Interviewer: The target is a bacterial GYF domain-containing protein, possibly just one domain of it: MRFWVFDKRTKKILGPYSVERFKAMPGLLTLDTKVAPEGASRVHDWRKVKDVPVLKGLLDAVGTPENPEVVEPDEPTPPPKR

The binder starts as this nanobody: QVQLQESGGGLVQPGGSLRLSCAASGSSFSDNPLGWYRQAPGKQRELVAAITADGIPNYADSVKGRFTISRDNAKNTVYLQMNSLKPEDTAVYYCTAISAYTLQKYWGQGTQVTVSS

Here is the predicted structure of the unmutated complex.
């Protein structure tokens, strides 16, 4: 299965990437990164990585490179979501 | 209303070539990824190729080396050059776009490609 990735910094959509390709790109994902399955058509099909077990597992296996509780206490405007 | 219109489908012999085009109207897609999916009878729709706004392509393994996706942002158009066509490439081909603003995906109506002697 492949996923589209929303890069919040650049506001660009990347992919679609396979799980294997994500393994080769450490640092691409954070727990809050928005992704959608390649066949997804609707806004609510976009999920945060933390809510997508196969992708969350990649971040857990790498040893928690992001600490979301330190970075996120006063998030300004979140990206569009439902 | 955003519309995607495919063209360039048809009947071709094995080993032949076709070039599909997809023109978008109602909005510019220069900042959006574009792509091609296909669906053969009795099969699920599958990704064929996708291209980012910056022109970085991705292909299904079954078409790598034979198909080339490209885009012309001035014409708001995406292309799929299909070479060395095989009977298993027979399908309806759909153009897609994803809005980077809304994250909504749009689909064309499809164009038939038939590879047969």

What does the site look like?

Designer: The target's strands present aromatic W4, F6 and W46, aliphatic I13 and L14, and charged K12. Its loops contribute R2, G15, P16 and E38 through S41, and V43 sits in a helix. Numbering is sequential along each chain, not an antibody scheme. Every structure and binding effect here is computed, not measured.

Interviewer: Each step modifies the best design so far, the parent. What does I98E in CDR3 do?

Designer: Predicted binding is weaker. The replacement trades a hydrophobic side chain for an acid, but neither version has a reliable placement on the target, so contacts can't explain it.

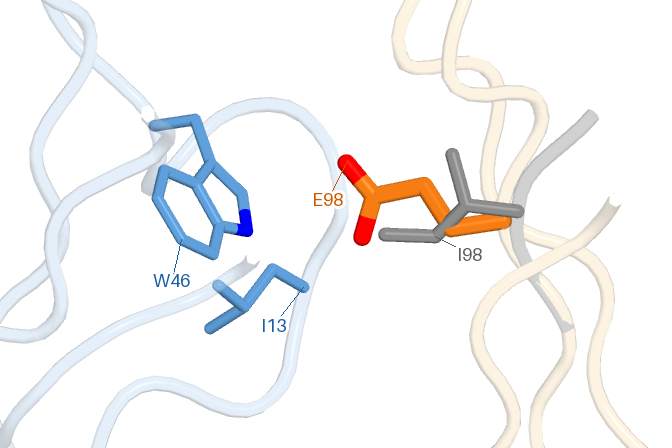
I98E near target I13 and W46, with the old side chain gray, the new one orange and target residues blue. Dashes in these pictures mark polar contacts in a single prediction; some don't hold up in repeat predictions, and the text doesn't count them.

Interviewer: And I98R, with P33A in CDR1?

Designer: That pair is less likely to bind, by the model. The pose remains uncertain and the two effects can't be separated. The starting design stays the parent.

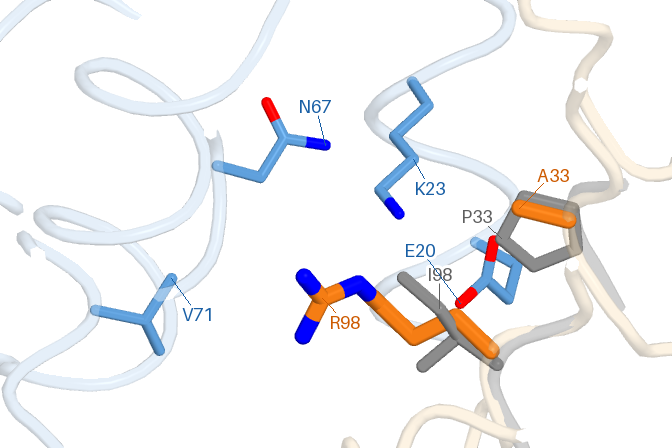
I98R and P33A with target E20, K23, N67 and V71.

Interviewer: What about P33V, with Y59F in CDR2?

Designer: Predicted binding is far stronger, and this becomes the parent. A confident pose emerges, with V33 against target W4 and I13 and a backbone hydrogen bond linking F59 to target R2. Valine plausibly suits that hydrophobic surface, though this step isolates neither replacement.

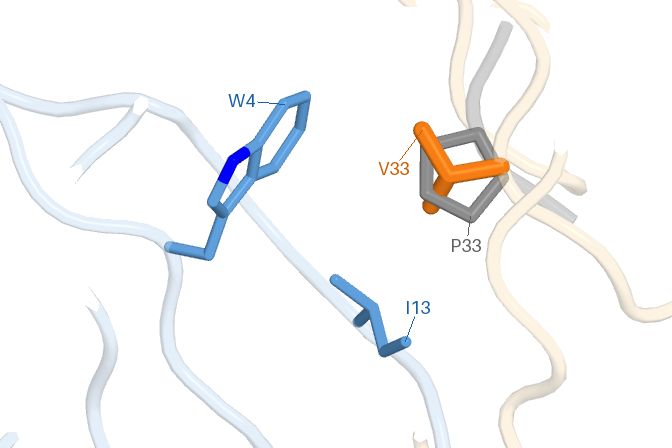
P33V with target W4 and I13.

Interviewer: How does T102V in CDR3 fare?

Designer: It is computed to be unfavorable. Either side chain only grazes target V43. Binder Q104 loses its packing against V43, while it and K105 gain hydrogen bonds to the backbone of target S41. Those bonds apparently don't compensate.

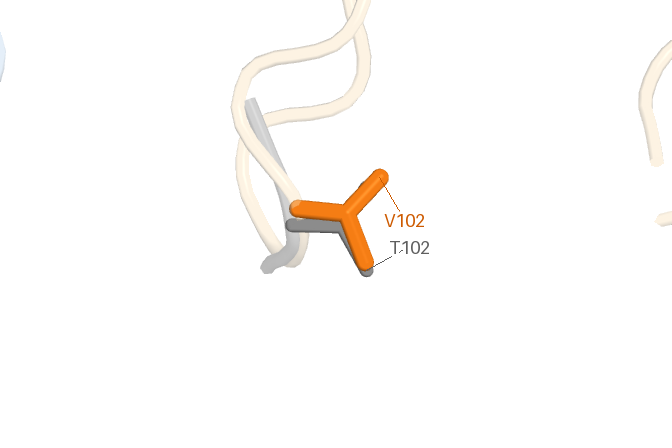
The T102V replacement in the binder.

Interviewer: And T102L with S99D, in the same loop?

Designer: The variant is predicted to bind more weakly. Positions 99 and 102 still just brush target I13 and V43, respectively. Binder Q104 and W107 gain hydrogen bonds to target S41, so the contacts offer no clear reason for the decline.

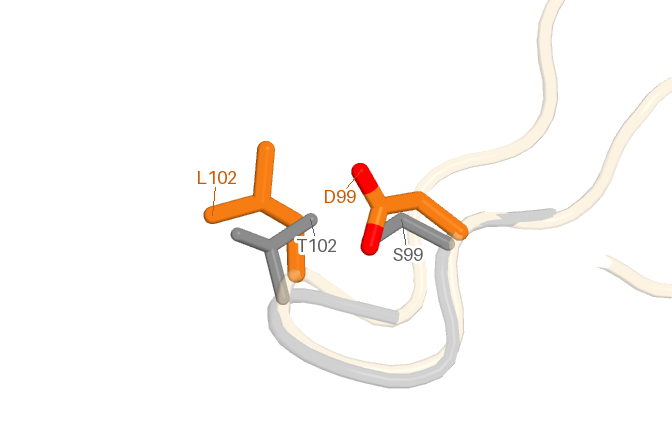
The S99D and T102L replacements in the binder.

Interviewer: What happens with L103V, also in CDR3?

Designer: Predicted binding is much weaker. Leucine rests against target I13 and W46, whereas the valine variant can't be placed confidently. Valine is shorter and branches nearer the backbone, so it may not reach that surface.

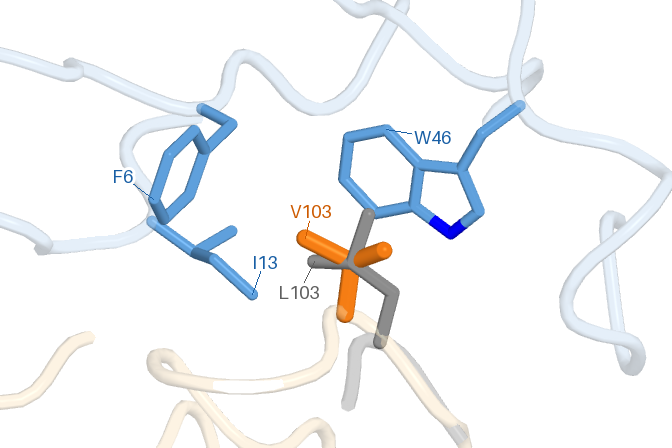
L103V with target F6, I13 and W46.

Interviewer: What about V33L in CDR1?

Designer: It is predicted to bind more tightly and is carried forward. Leucine meets the same target residues as valine, W4 and I13. Its extra reach probably fills the space between them better.

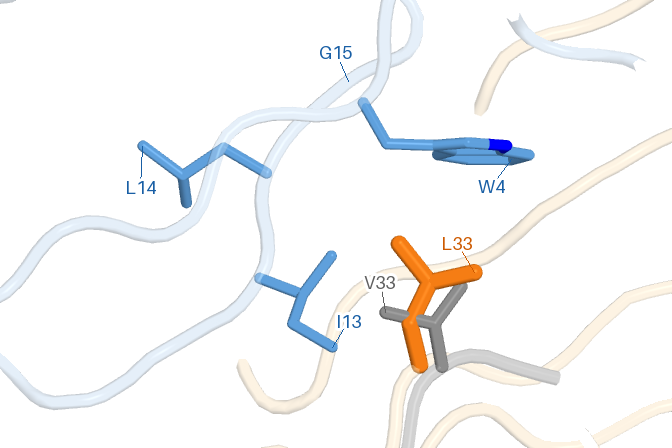
V33L with target W4, I13, L14 and G15.

Interviewer: And F59Y together with A100P in CDR3?

Designer: The pair is computed to be favorable and becomes the parent. Restored Y59 keeps the backbone hydrogen bond with target R2, and proline lies against target I13 as alanine does. Its ring may steady the loop, but the credit can't be assigned to either replacement alone.

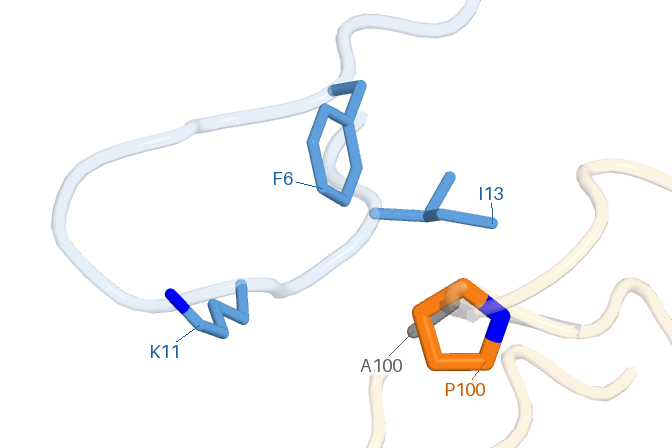
A100P with target F6, K11 and I13.

Interviewer: What does L103I do?

Designer: By the model, binding becomes far less likely. The parent's leucine touches target F6, I13 and W46, and with isoleucine there is no dependable pose. The two are equal in size and similarly hydrophobic, which suggests that shape matters here.

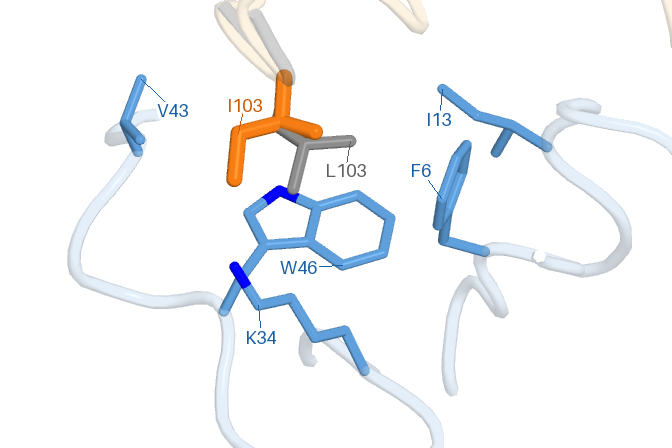
L103I with target F6, I13, K34, V43 and W46.

Interviewer: And the opposite swap at another position, I98L?

Designer: Predicted binding is essentially unchanged, so the parent keeps I98. Leucine retains contact with target W4 and I13 and adds W46, while binder N58 loses contact with target G15. The gain and loss may cancel.

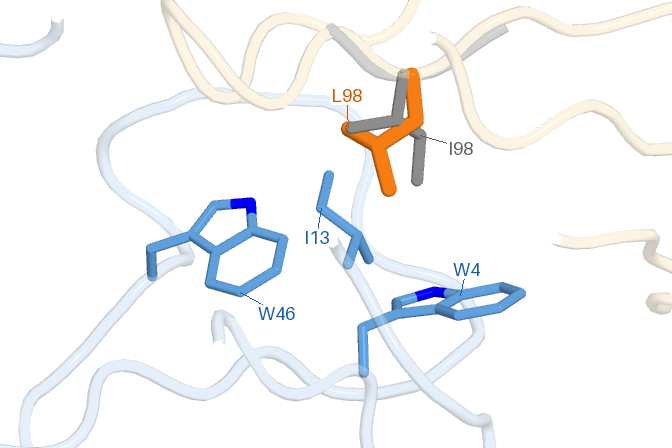
I98L with target W4, I13 and W46.

Interviewer: How about L33V with Q104E in CDR3?

Designer: Together they weaken predicted binding. V33 still meets target W4 and I13, but glutamate only skims target V43, where glutamine sits closely, and binder N58 leaves target G15. Valine already trails leucine at 33, so the glutamate's share is unclear.

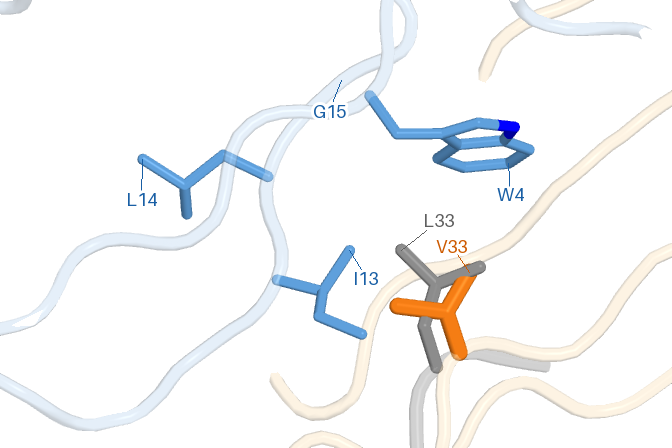
L33V with target W4, I13, L14 and G15.

Interviewer: And L33V with S99E?

Designer: That combination is computed to be strongly unfavorable. Position 33 keeps its partners, position 99 stays at the edge of target I13, and binder N58 again loses target G15. The size of the drop hints that glutamate adds a cost, though its contacts don't show why.

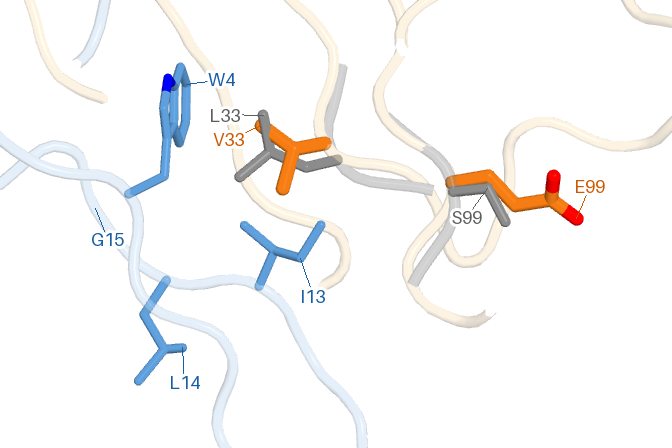
L33V and S99E with target W4, I13, L14 and G15.

Interviewer: What if S99E comes with I98V?

Designer: The variant is far less likely to bind, by the model. The parent's I98 lies against target W4 and I13, but this design has no trustworthy pose. A shorter side chain at 98, an acid at 99, or both could be responsible.

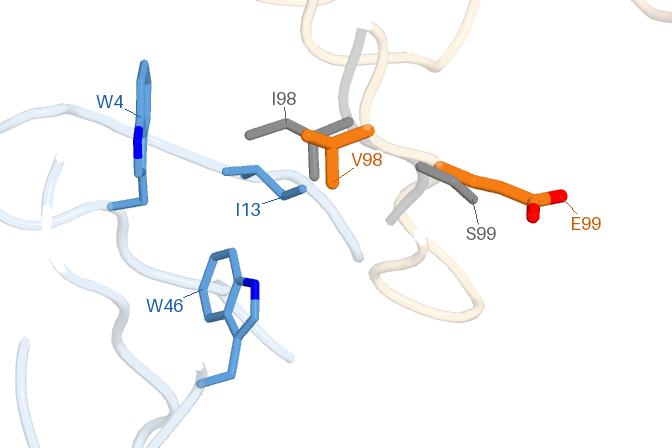
I98V and S99E with target W4, I13 and W46.

Interviewer: In CDR2, what do A50S and D54P do?

Designer: Predicted binding is weaker. Serine keeps alanine's contact with target W4, though it is more polar. Proline still touches target K12 but can't form aspartate's salt bridge, a plausible cost. Binder N58 also trades its target G15 contact for a hydrogen bond to target R2, while binder Y59 loses its own, so no single cause stands out.

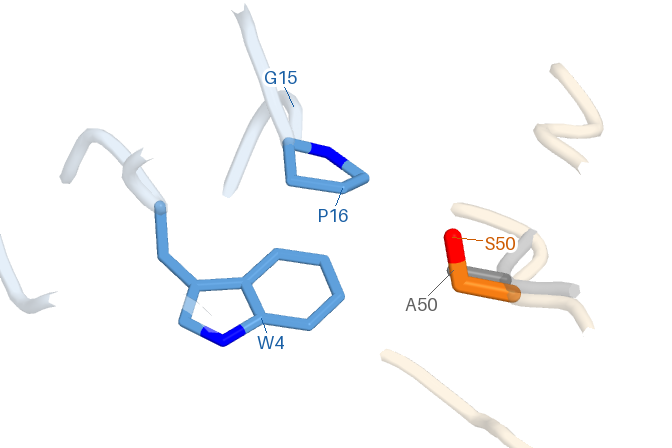
A50S with target W4, G15 and P16.

Interviewer: What about S99P alone?

Designer: It is predicted to bind much more weakly. Serine hardly reaches target I13, yet with proline the whole placement becomes uncertain. Proline restricts the backbone and removes its amide hydrogen, so it may distort the loop that presents the neighboring side chains.

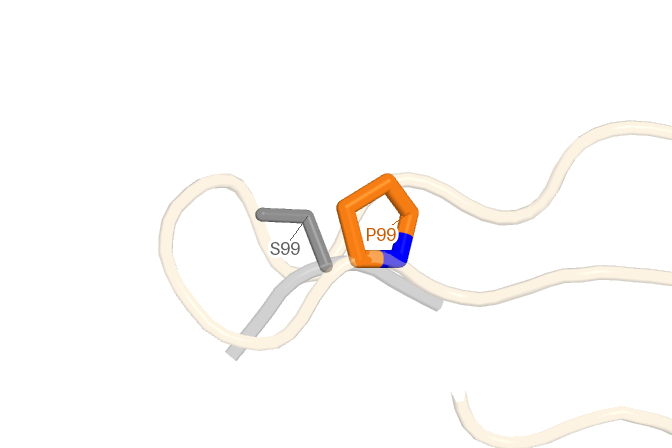
The S99P replacement in the binder.

Interviewer: And L103G?

Designer: Computed binding weakens sharply. Glycine makes a backbone hydrogen bond with target W46 but gives up leucine's packing against F6, I13 and W46, and binder N58 loses target G15. The bond seems a poor substitute for that hydrophobic contact.

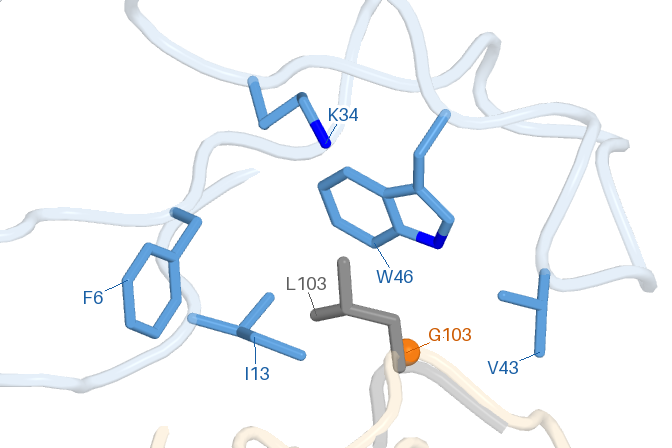
L103G with target F6, I13, K34, V43 and W46.

Interviewer: How do P100I and Q104V fare?

Designer: They are computed to be highly unfavorable. I100 reaches target F6 as well as I13, but V104 only grazes target S41 and V43. Binder K105 and W107 gain hydrogen bonds to S41, while N58 and Y59 lose their links to target G15 and R2. The binder may shift toward S41 at the expense of CDR2.

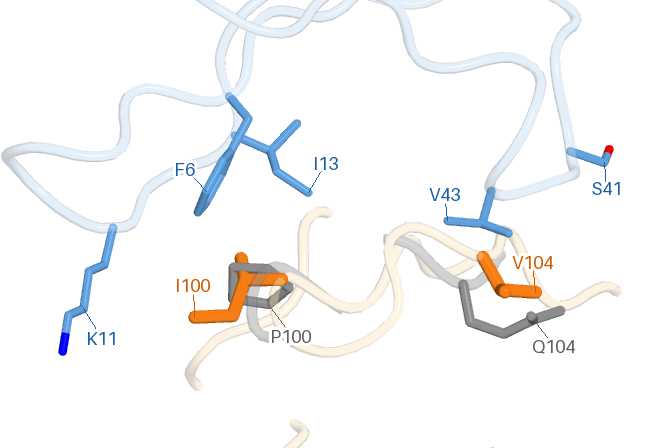
P100I and Q104V with target F6, K11, I13, S41 and V43.

Interviewer: What about L33I with D54E?

Designer: Predicted binding is far weaker. The parent has L33 against target W4 and I13 and D54 paired with target K12, but the variant has no reliable pose. Both replacements preserve chemical character, so altered branching or length is the likely problem.

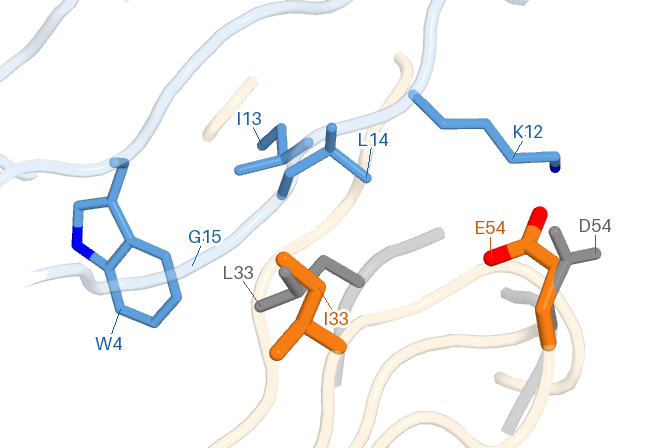
L33I and D54E with target W4, K12, I13, L14 and G15.

Interviewer: And I98H with L103I?

Designer: The model makes binding much less likely. The parent's two residues together cover target W4, F6, I13 and W46, while the variant can't be positioned with confidence. L103I does that by itself, so this says little about histidine.

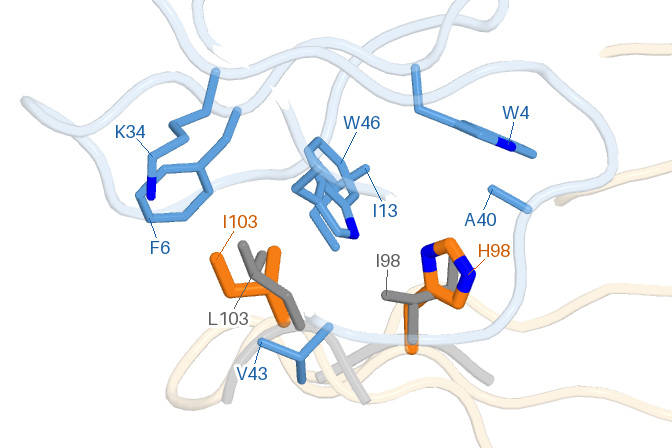
I98H and L103I with target residues including W4, F6, I13 and W46.

Interviewer: Which design is best overall?

Designer: The parent from the F59Y and A100P step, with this sequence: QVQLQESGGGLVQPGGSLRLSCAASGSSFSDNLLGWYRQAPGKQRELVAAITADGIPNYADSVKGRFTISRDNAKNTVYLQMNSLKPEDTAVYYCTAISPYTLQKYWGQGTQVTVSS

It differs from the start only by P33L and A100P, yet its predicted binding is far stronger and its modelled interface is confident.

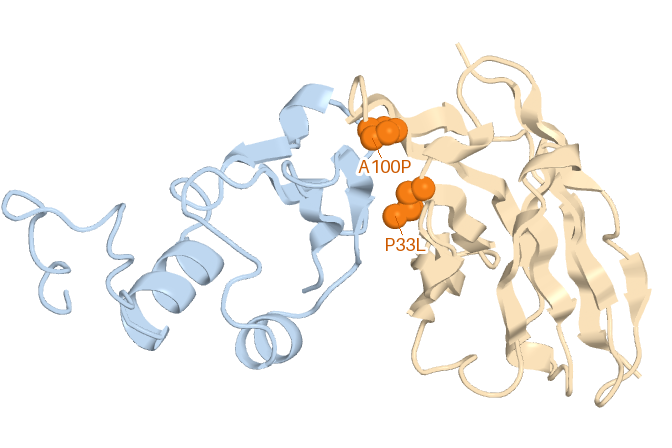
The final complex, with the target pale blue, the binder pale orange and the side chains changed by P33L and A100P as orange spheres.

Interviewer: So what does this target want from a binder?

Designer: The predictions favor well-fitted hydrophobic side chains over target W4, F6, I13 and W46. In the binder, that means leucine at 33 and especially at 103, isoleucine or leucine at 98, and probably proline at 100. Framework L47 and CDR2 residues A50, T52 and N58 extend the packing over target W4 and L14 through P16.

Around that core, the favored design pairs acidic D54 with target K12 and rests Q104 against target V43. Binder Y37 and K105 hydrogen-bond to the backbones of target E38 and A40, and Y59 has its backbone bond with target R2.

The predictions argue against shortening or rebranching L103, against proline at 99 and valine at 102, and, less certainly, against acids at 99. Extra hydrogen bonds to target S41 appear only in variants with weaker predicted binding, so preserving the hydrophobic fit looks more valuable than adding them.